The target was a DUF4259 domain-containing protein.

Target sequence: MGTWGMGHFDSDTAADFTGSLDDAPPGKREALIEEALTSAARTGAEEYLDAYDGVVAVAAAALLAAQMPGGAPVDSVYGPDDPLPPLDPKLRELAVRALDRVVADESELLELWADVNQDEQWSAGVRSLRASLAGPGGQEAG

Starting minibinder sequence: SRRERRRRFIERFEENRPAFEEERERIEEFFRDLAEGRPPRPVSEEEIAFAIVTYRMIERMRERYREYLRQQ

Here is the predicted structure of the unmutated complex.
């Protein structure tokens, strides 16, 4: 579970997820991305979101954001080697919900960054990703 | 579902346990070297923070796994 940065692909967990995308048949890759987003988005406020689910949800959201017009490409050697097929635009709304869940209370990933006083910096990156998925003027007030 | 998420966690933890233990041991050695004033190379505050995040994540997974075993 090594972590070497705050970027969306800066951990062994994220790299393993994108490697699993490359290993999967192309027709199954969207389902893996949807599953990663769903695991975070459907973790209720009274439940606990483990850091693994948080990391893969952020990585999945970043891959979706890269497909948007004007979206930042995945600029990491730890992203998938193979281009993803066009993903269903309905996944954007699911991704926004997933990212909101990752930075909310009862999120192990948020707590881990807070333990080293880096939660504000890390959260800002996640909020920037969220804003790109929500489109123009879609910045969440928090 | 909550049960399904727990099952996936257990499977992943069991599959990757040797790698997690090896990484935890490396991080403990890294912290010992820092405490003794003899890091093998210059170390930034960020690198220390990332090591702490990694170490705590592994420890939390180990505790969650122990809780699962107690419930079986």
């Amino acid at each position: 579970m090594g972590t070497w940065g705050m970027g969306h692909f800066d951990s062994d967990t994220a790299a393993d997820f994108t490697g699993s995308l490359d290993d999967a048949p192309p027709g199954k890759r969207e389902a893996l991305i949807e599953e990663a987003l769903t695991s975070a988005a459907r973790t209720g406020a009274e439940e606990y979101l483990d850091a693994y689910d948080g990391v893969v949800a952020v990585a999945a959201a970043a891959l979706l954001a890269a497909q948007m017009p004007g979206g930042a490409p995945v600029d990491s050697v730890y992203g998938p080697d193979d281009p993803l097929p066009p993903l269903d635009p309905k996944l954007r709304e699911l991704a926004v919900r997933a990212l909101d869940r990752v930075v909310a209370d009862e999120s192990e990933l948020l707590e881990l960054w807070a333990d080293v006083n880096q939660d504000e910096q890390w959260s800002a990156g996640v909020r920037s990703l969220r804003a790109s998925l929500a489109g123009p003027g879609g910045q969440e007030a928090g | 579902s909550r049960r399904e998420r727990r099952r996936r966690f257990i499977e992943r933890f069991e599959e990757n346990r040797p790698a997690f233990e090896e990484e935890r041991e490396r991080i403990e050695e890294f912290f010992r070297d820092l405490a003794e004033g003899r890091p093998p190379r210059p170390v930034s505050e960020e690198e220390i923070a990332f090591a702490i995040v990694t170490y705590r994540m592994i420890e939390r997974m180990r505790e969650r796994y122990r809780e699962y075993l107690r419930q079986q």

All structures and outcomes described here were computed predictions, and none was measured experimentally.

The first design, p.Phe50Leu, was predicted to bind worse than the starting binder, which served as the baseline. On binder helix 2, Phe50 had rested against target Trp4, Gly5 and Trp113. Leucine kept the same partners, so the contacts alone did not explain the loss.

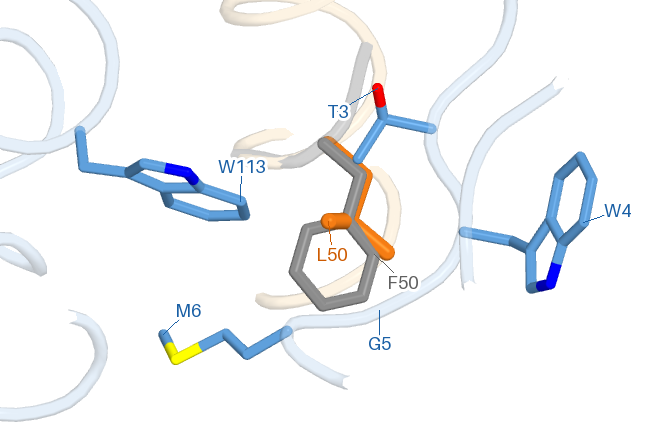
The p.Phe50Leu change, with the old side chain gray, the new one orange, and target Trp4, Gly5, Trp113 and neighbors blue. Dashes in these pictures mark polar contacts in a single prediction; the text counts only contacts that most of the models share.

With p.Glu23Met/p.Met57Glu, computed binding fell sharply, and the binder could not be placed reliably. Glu23, on helix 1, had hydrogen-bonded to the backbone of target Met1 and Gly2, while Met57, on helix 2, had lain against target Met1 and Leu112. Either losing the polar bonds or charging a hydrophobic contact could have been responsible.

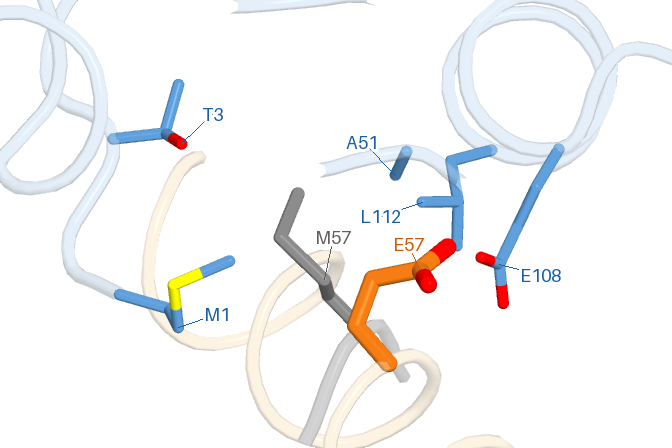
The p.Met57Glu change, overlaid on the baseline pose, near target Met1, Glu108 and Leu112.

The design p.Arg8Ala/p.Arg60Tyr/p.Met61Leu greatly underperformed in silico and gave no dependable binding mode. Binder Arg8 had only grazed the target, and Met61 had touched target Met1. Arg60, on helix 2, had hydrogen-bonded to target Tyr48 and formed salt bridges with Glu108, Glu111 and Asp115, making its replacement the likeliest cause.

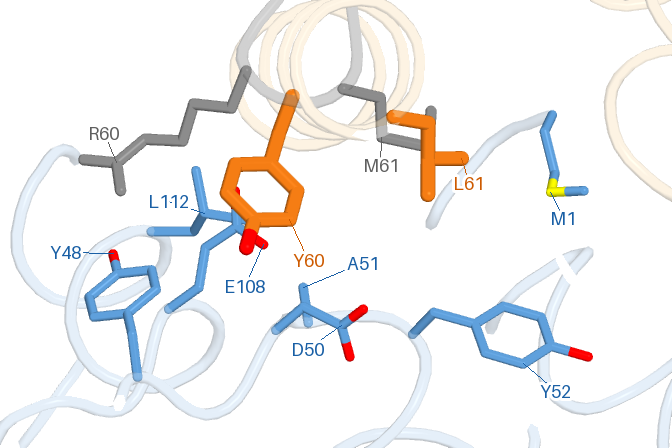
The p.Arg60Tyr/p.Met61Leu changes beside target Met1, Tyr48, Glu108 and Leu112.

Predicted affinity was also far lower for p.Arg60Trp alone, whose placement was uncertain. Tryptophan might mimic arginine's packing against target Leu112, but it offers no positive charge, which this acidic patch appeared to need.

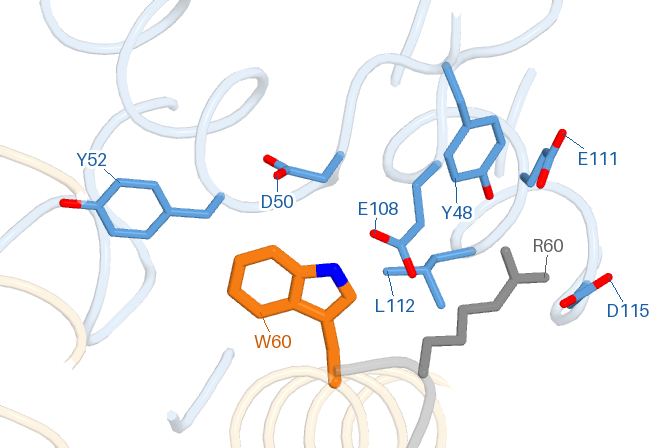
The p.Arg60Trp change among target Tyr48, Glu108, Glu111 and Asp115.

The single change p.Glu23Ala was predicted to bind far worse, again without a credible pose. Alanine cannot make the side-chain hydrogen bonds that had reached target Met1 and Gly2. A polar group therefore seemed valuable here, even though glutamate had sat near the like charge of target Asp12.

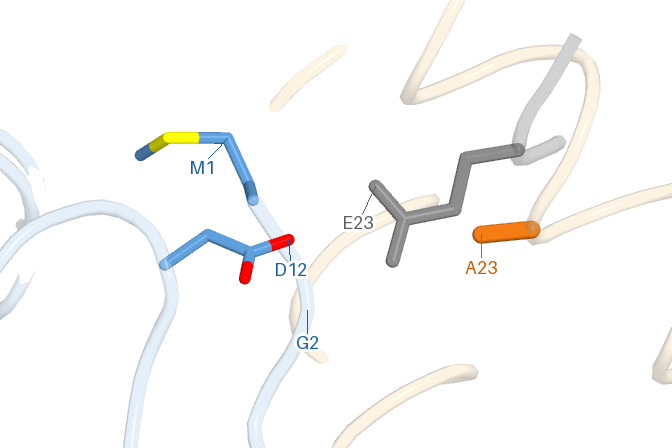
The p.Glu23Ala change, overlaid on the baseline pose, with target Met1, Gly2 and Asp12.

Computed binding was essentially unchanged by p.Met61Arg, which was not kept. This helix 2 position traded its contact with target Met1 for glancing approaches to Asp50, Ala51, Tyr52 and Glu108. Despite the nearby acids, the arginine formed no salt bridge.

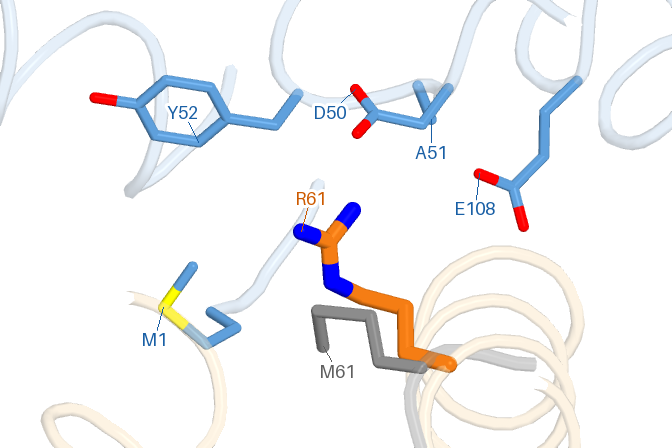
The p.Met61Arg change near target Met1, Asp50, Tyr52 and Glu108.

The design p.Arg41Tyr/p.Thr54Glu outperformed the start by a wide margin in silico and became the baseline. Neither residue at loop position 41 engaged the target steadily. On helix 2, Thr54 had hydrogen-bonded to the backbone of target Thr3; Glu54 bonded to its side chain instead and remained against Gly2. The longer carboxylate may have been a better acceptor, although neither change was tested alone.

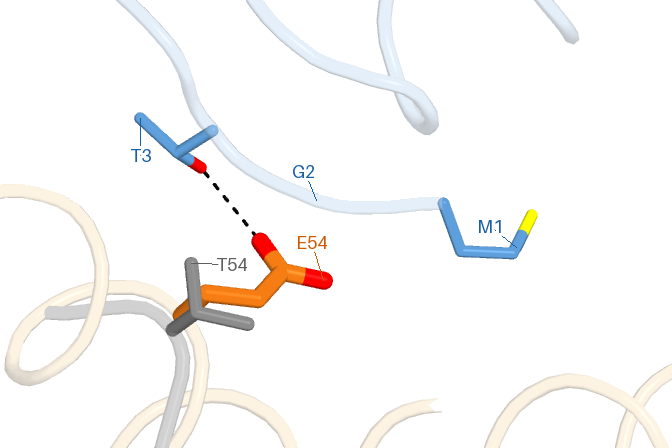
The p.Thr54Glu change beside target Met1, Gly2 and Thr3.

Predicted affinity rose with p.Phe50Gly, which was carried forward. The ring had covered target Thr3, Trp4, Gly5 and Trp113, whereas glycine scarcely met this surface, and the binder shifted. Binder Arg12 gained a salt bridge to target Asp53, and binder Phe20 reached target Tyr52, while some packing was lost, including that of binder Val53 with target Val116. Removing the side chain may have allowed a fit that leucine did not, although leucine had been tested on a different baseline.

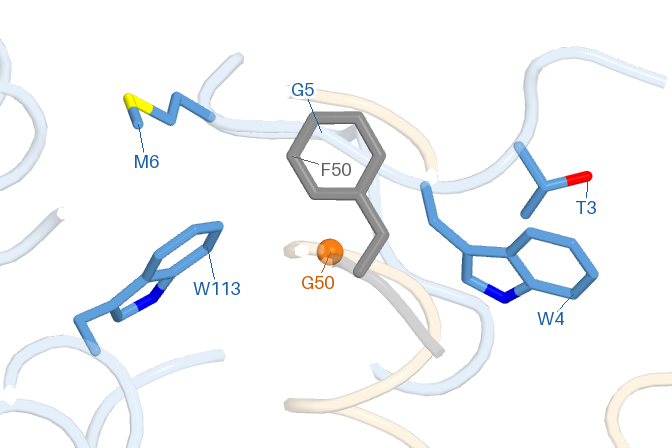
The p.Phe50Gly change with target Thr3, Trp4, Gly5 and Trp113.

The helix 1 changes p.Arg5Glu/p.Phe9Tyr/p.Phe30Tyr lowered computed binding. Reversing the charge at position 5 removed a salt bridge to target Glu47, a plausible cause, since both tyrosines preserved the earlier contacts, slight with target Asp50 and closer with Trp4. Binder Glu54 also lost a hydrogen bond to the backbone of target Asp12.

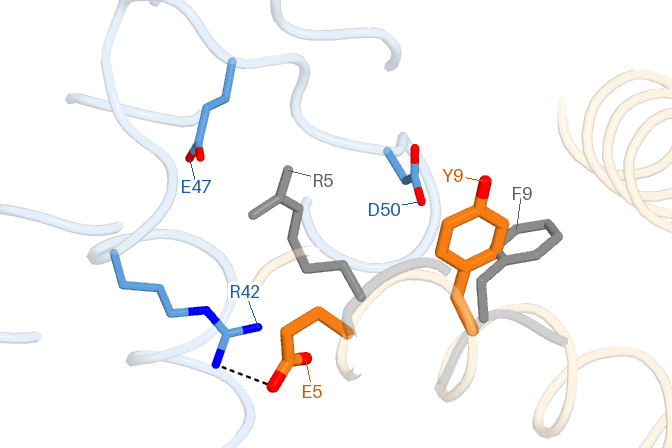
The p.Arg5Glu/p.Phe9Tyr changes near target Arg42, Glu47 and Asp50.

For p.Phe20Met/p.Tyr41Leu/p.Arg56Tyr, predicted affinity was much lower. Binder Phe20 had leaned on target Tyr52, and Tyr41 had by then reached target Met1, but neither aliphatic replacement held a contact. On helix 2, Tyr56 only brushed target Leu112, where arginine had packed. The penalty may have reflected these losses together.

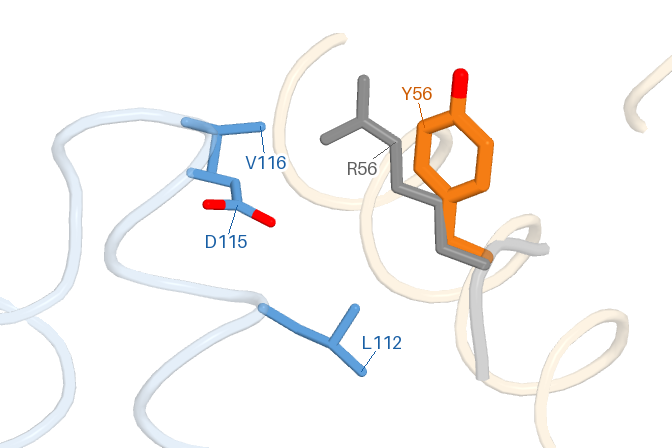
The p.Arg56Tyr change beside target Leu112, Asp115 and Val116.

The pair p.Phe30Ala/p.Ile52Tyr underperformed severely in silico. Truncating binder Phe30 removed its aromatic contact with target Trp4, while the new helix 2 tyrosine met target Val116 as isoleucine had. The binder moved, forming other salt bridges but losing those from its Arg5 and Arg12 to target Glu47 and Asp53. The new pairings apparently did not compensate.

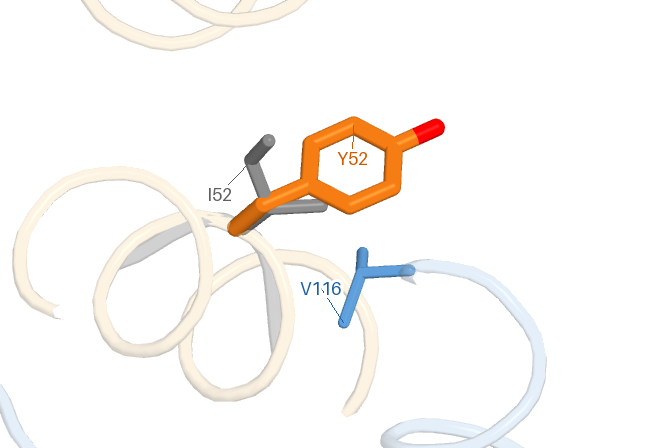
The p.Ile52Tyr change next to target Val116.

The design p.Glu47Met was predicted to bind about as well as the baseline and was not adopted. Binder Glu47, on helix 2, had lain against target Gly2 and Trp4, whereas methionine only skimmed Trp4. Binder Met57 gained contact with target Thr13, perhaps offsetting losses such as the salt bridge from binder Arg64 to target Asp50.

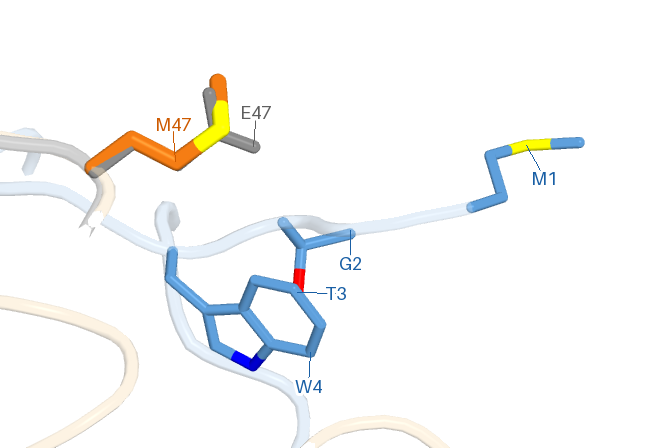
The p.Glu47Met change with target Met1 through Trp4.

Computed binding dropped steeply with p.Val53Ile/p.Arg56His/p.Arg60Asn, all on helix 2. In a shifted pose, Ile53 added contact with target Val116, and His56 hydrogen-bonded to target Asp115. Asn60, however, replaced arginine's salt bridges and its bond to target Tyr48 with a hydrogen bond to Glu108. Like the aromatic replacements, this suggested a need for a long cation at position 60.

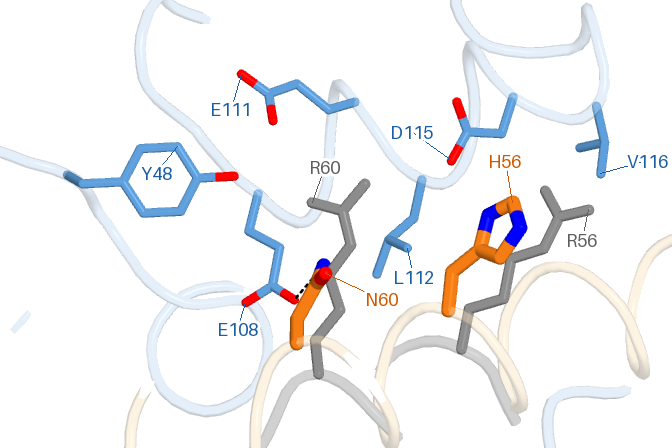
The p.Arg56His/p.Arg60Asn changes among target Tyr48, Glu108, Glu111 and Asp115.

The design p.Ala19Lys/p.Glu23Thr/p.Ala49Leu was predicted to bind better and became the baseline. Binder Glu23 had sat near the negative charges of target Asp12 and Asp16; neutral threonine hydrogen-bonded to Asp12, plausibly easing repulsion while retaining the polarity that alanine and methionine lacked. Leu49, on helix 2, extended its contact from target Val116 to Gln118, whereas Lys19 remained marginal to target Asp16. Binder Glu54 also gained a hydrogen bond to target Trp4. The contributions could not be separated.

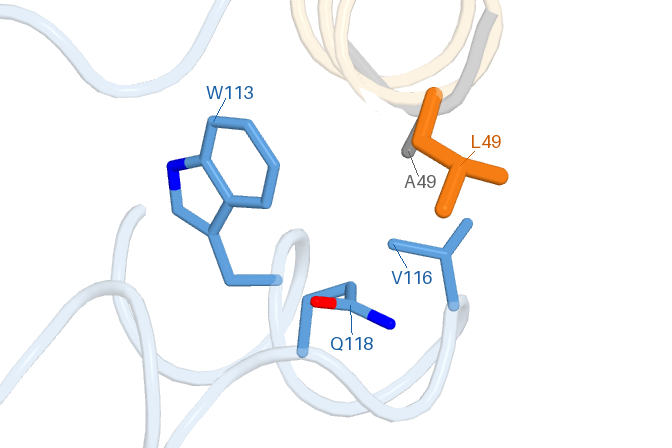
The p.Ala49Leu change beside target Trp113, Val116 and Gln118.

Predicted affinity held steady with p.Arg12Lys, and the baseline was retained. Lysine reproduced this helix 1 arginine's salt bridges to target Asp50 and Asp53 and its contact with Tyr52, suggesting that either long, positive side chain sufficed.

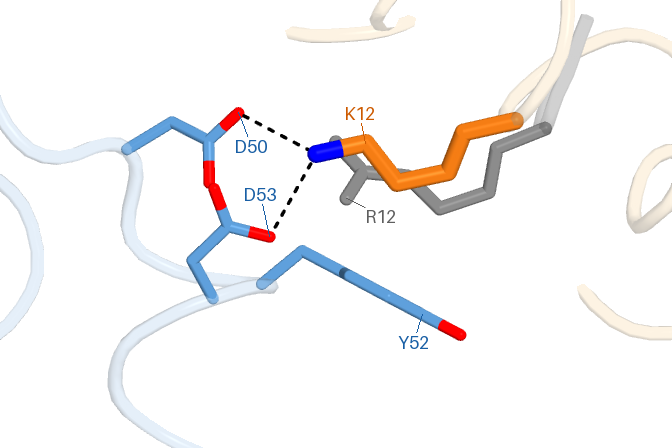
The p.Arg12Lys change with target Asp50, Tyr52 and Asp53.

With p.Tyr41Met/p.Thr54Glu's positions revisited as p.Tyr41Met/p.Glu54Asp/p.Arg56Ala, computed binding went far down. Binder Glu54 had hydrogen-bonded to target Trp4, Thr13 and the backbone of Asp12 and Thr13, but the shorter aspartate engaged Gly2 and Thr3, much as threonine had. Met41 lost the contact with target Met1, while binder position 56 had been peripheral already. Reduced reach at position 54 was a likely, though unisolated, cause.

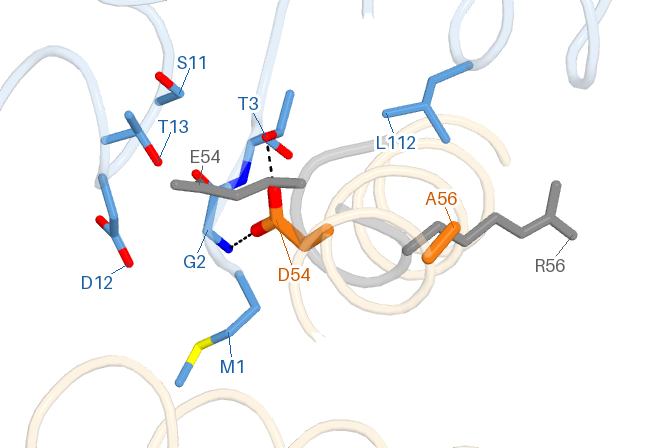
The p.Glu54Asp/p.Arg56Ala changes near target Thr3, Asp12, Thr13 and Leu112.

The best design overall carried p.Ala19Lys/p.Glu23Thr/p.Arg41Tyr/p.Ala49Leu/p.Phe50Gly/p.Thr54Glu. It was predicted to bind far better than the start, with a confidently modelled interface.

Its sequence was: SRRERRRRFIERFEENRPKFEETRERIEEFFRDLAEGRPPYPVSEEEILGAIVEYRMIERMRERYREYLRQQ

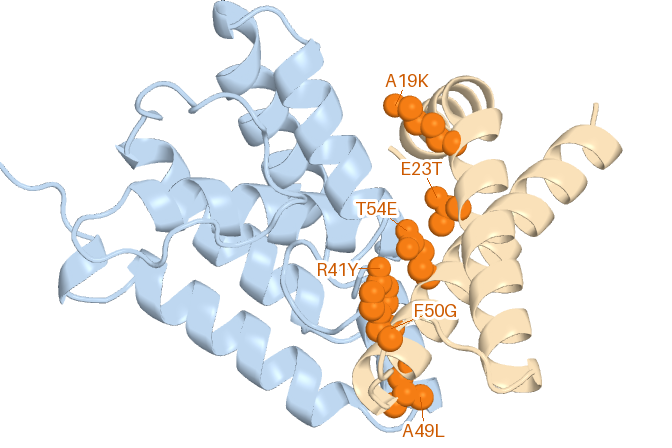
The final complex, with the target pale blue, the binder pale orange, and side chains differing from the start as orange spheres.

The predictions favored a binder that met the target's acidic patches with long, positive side chains: Arg60 at target Glu108, Arg5 at target Glu47, and arginine or lysine at position 12 facing target Asp50 and Asp53. Near target Asp12 and Thr13, they favored glutamate's reach at position 54 and a neutral hydrogen-bonding residue at 23, with glycine at 50 apparently allowing the preferred pose. Binder aromatics at 20, 30 and 41 covered target Tyr52, Trp4 and Met1, while binder Leu49, Val53 and Met57 lined the hydrophobic surface of target Leu112, Trp113 and Val116. Although many of these preferences were inferred from combined changes, the predictions argued against an uncharged residue at 60, a nonpolar one at 23, acids at 5 or 57, a shorter side chain at 54, and removal of those aromatic rings.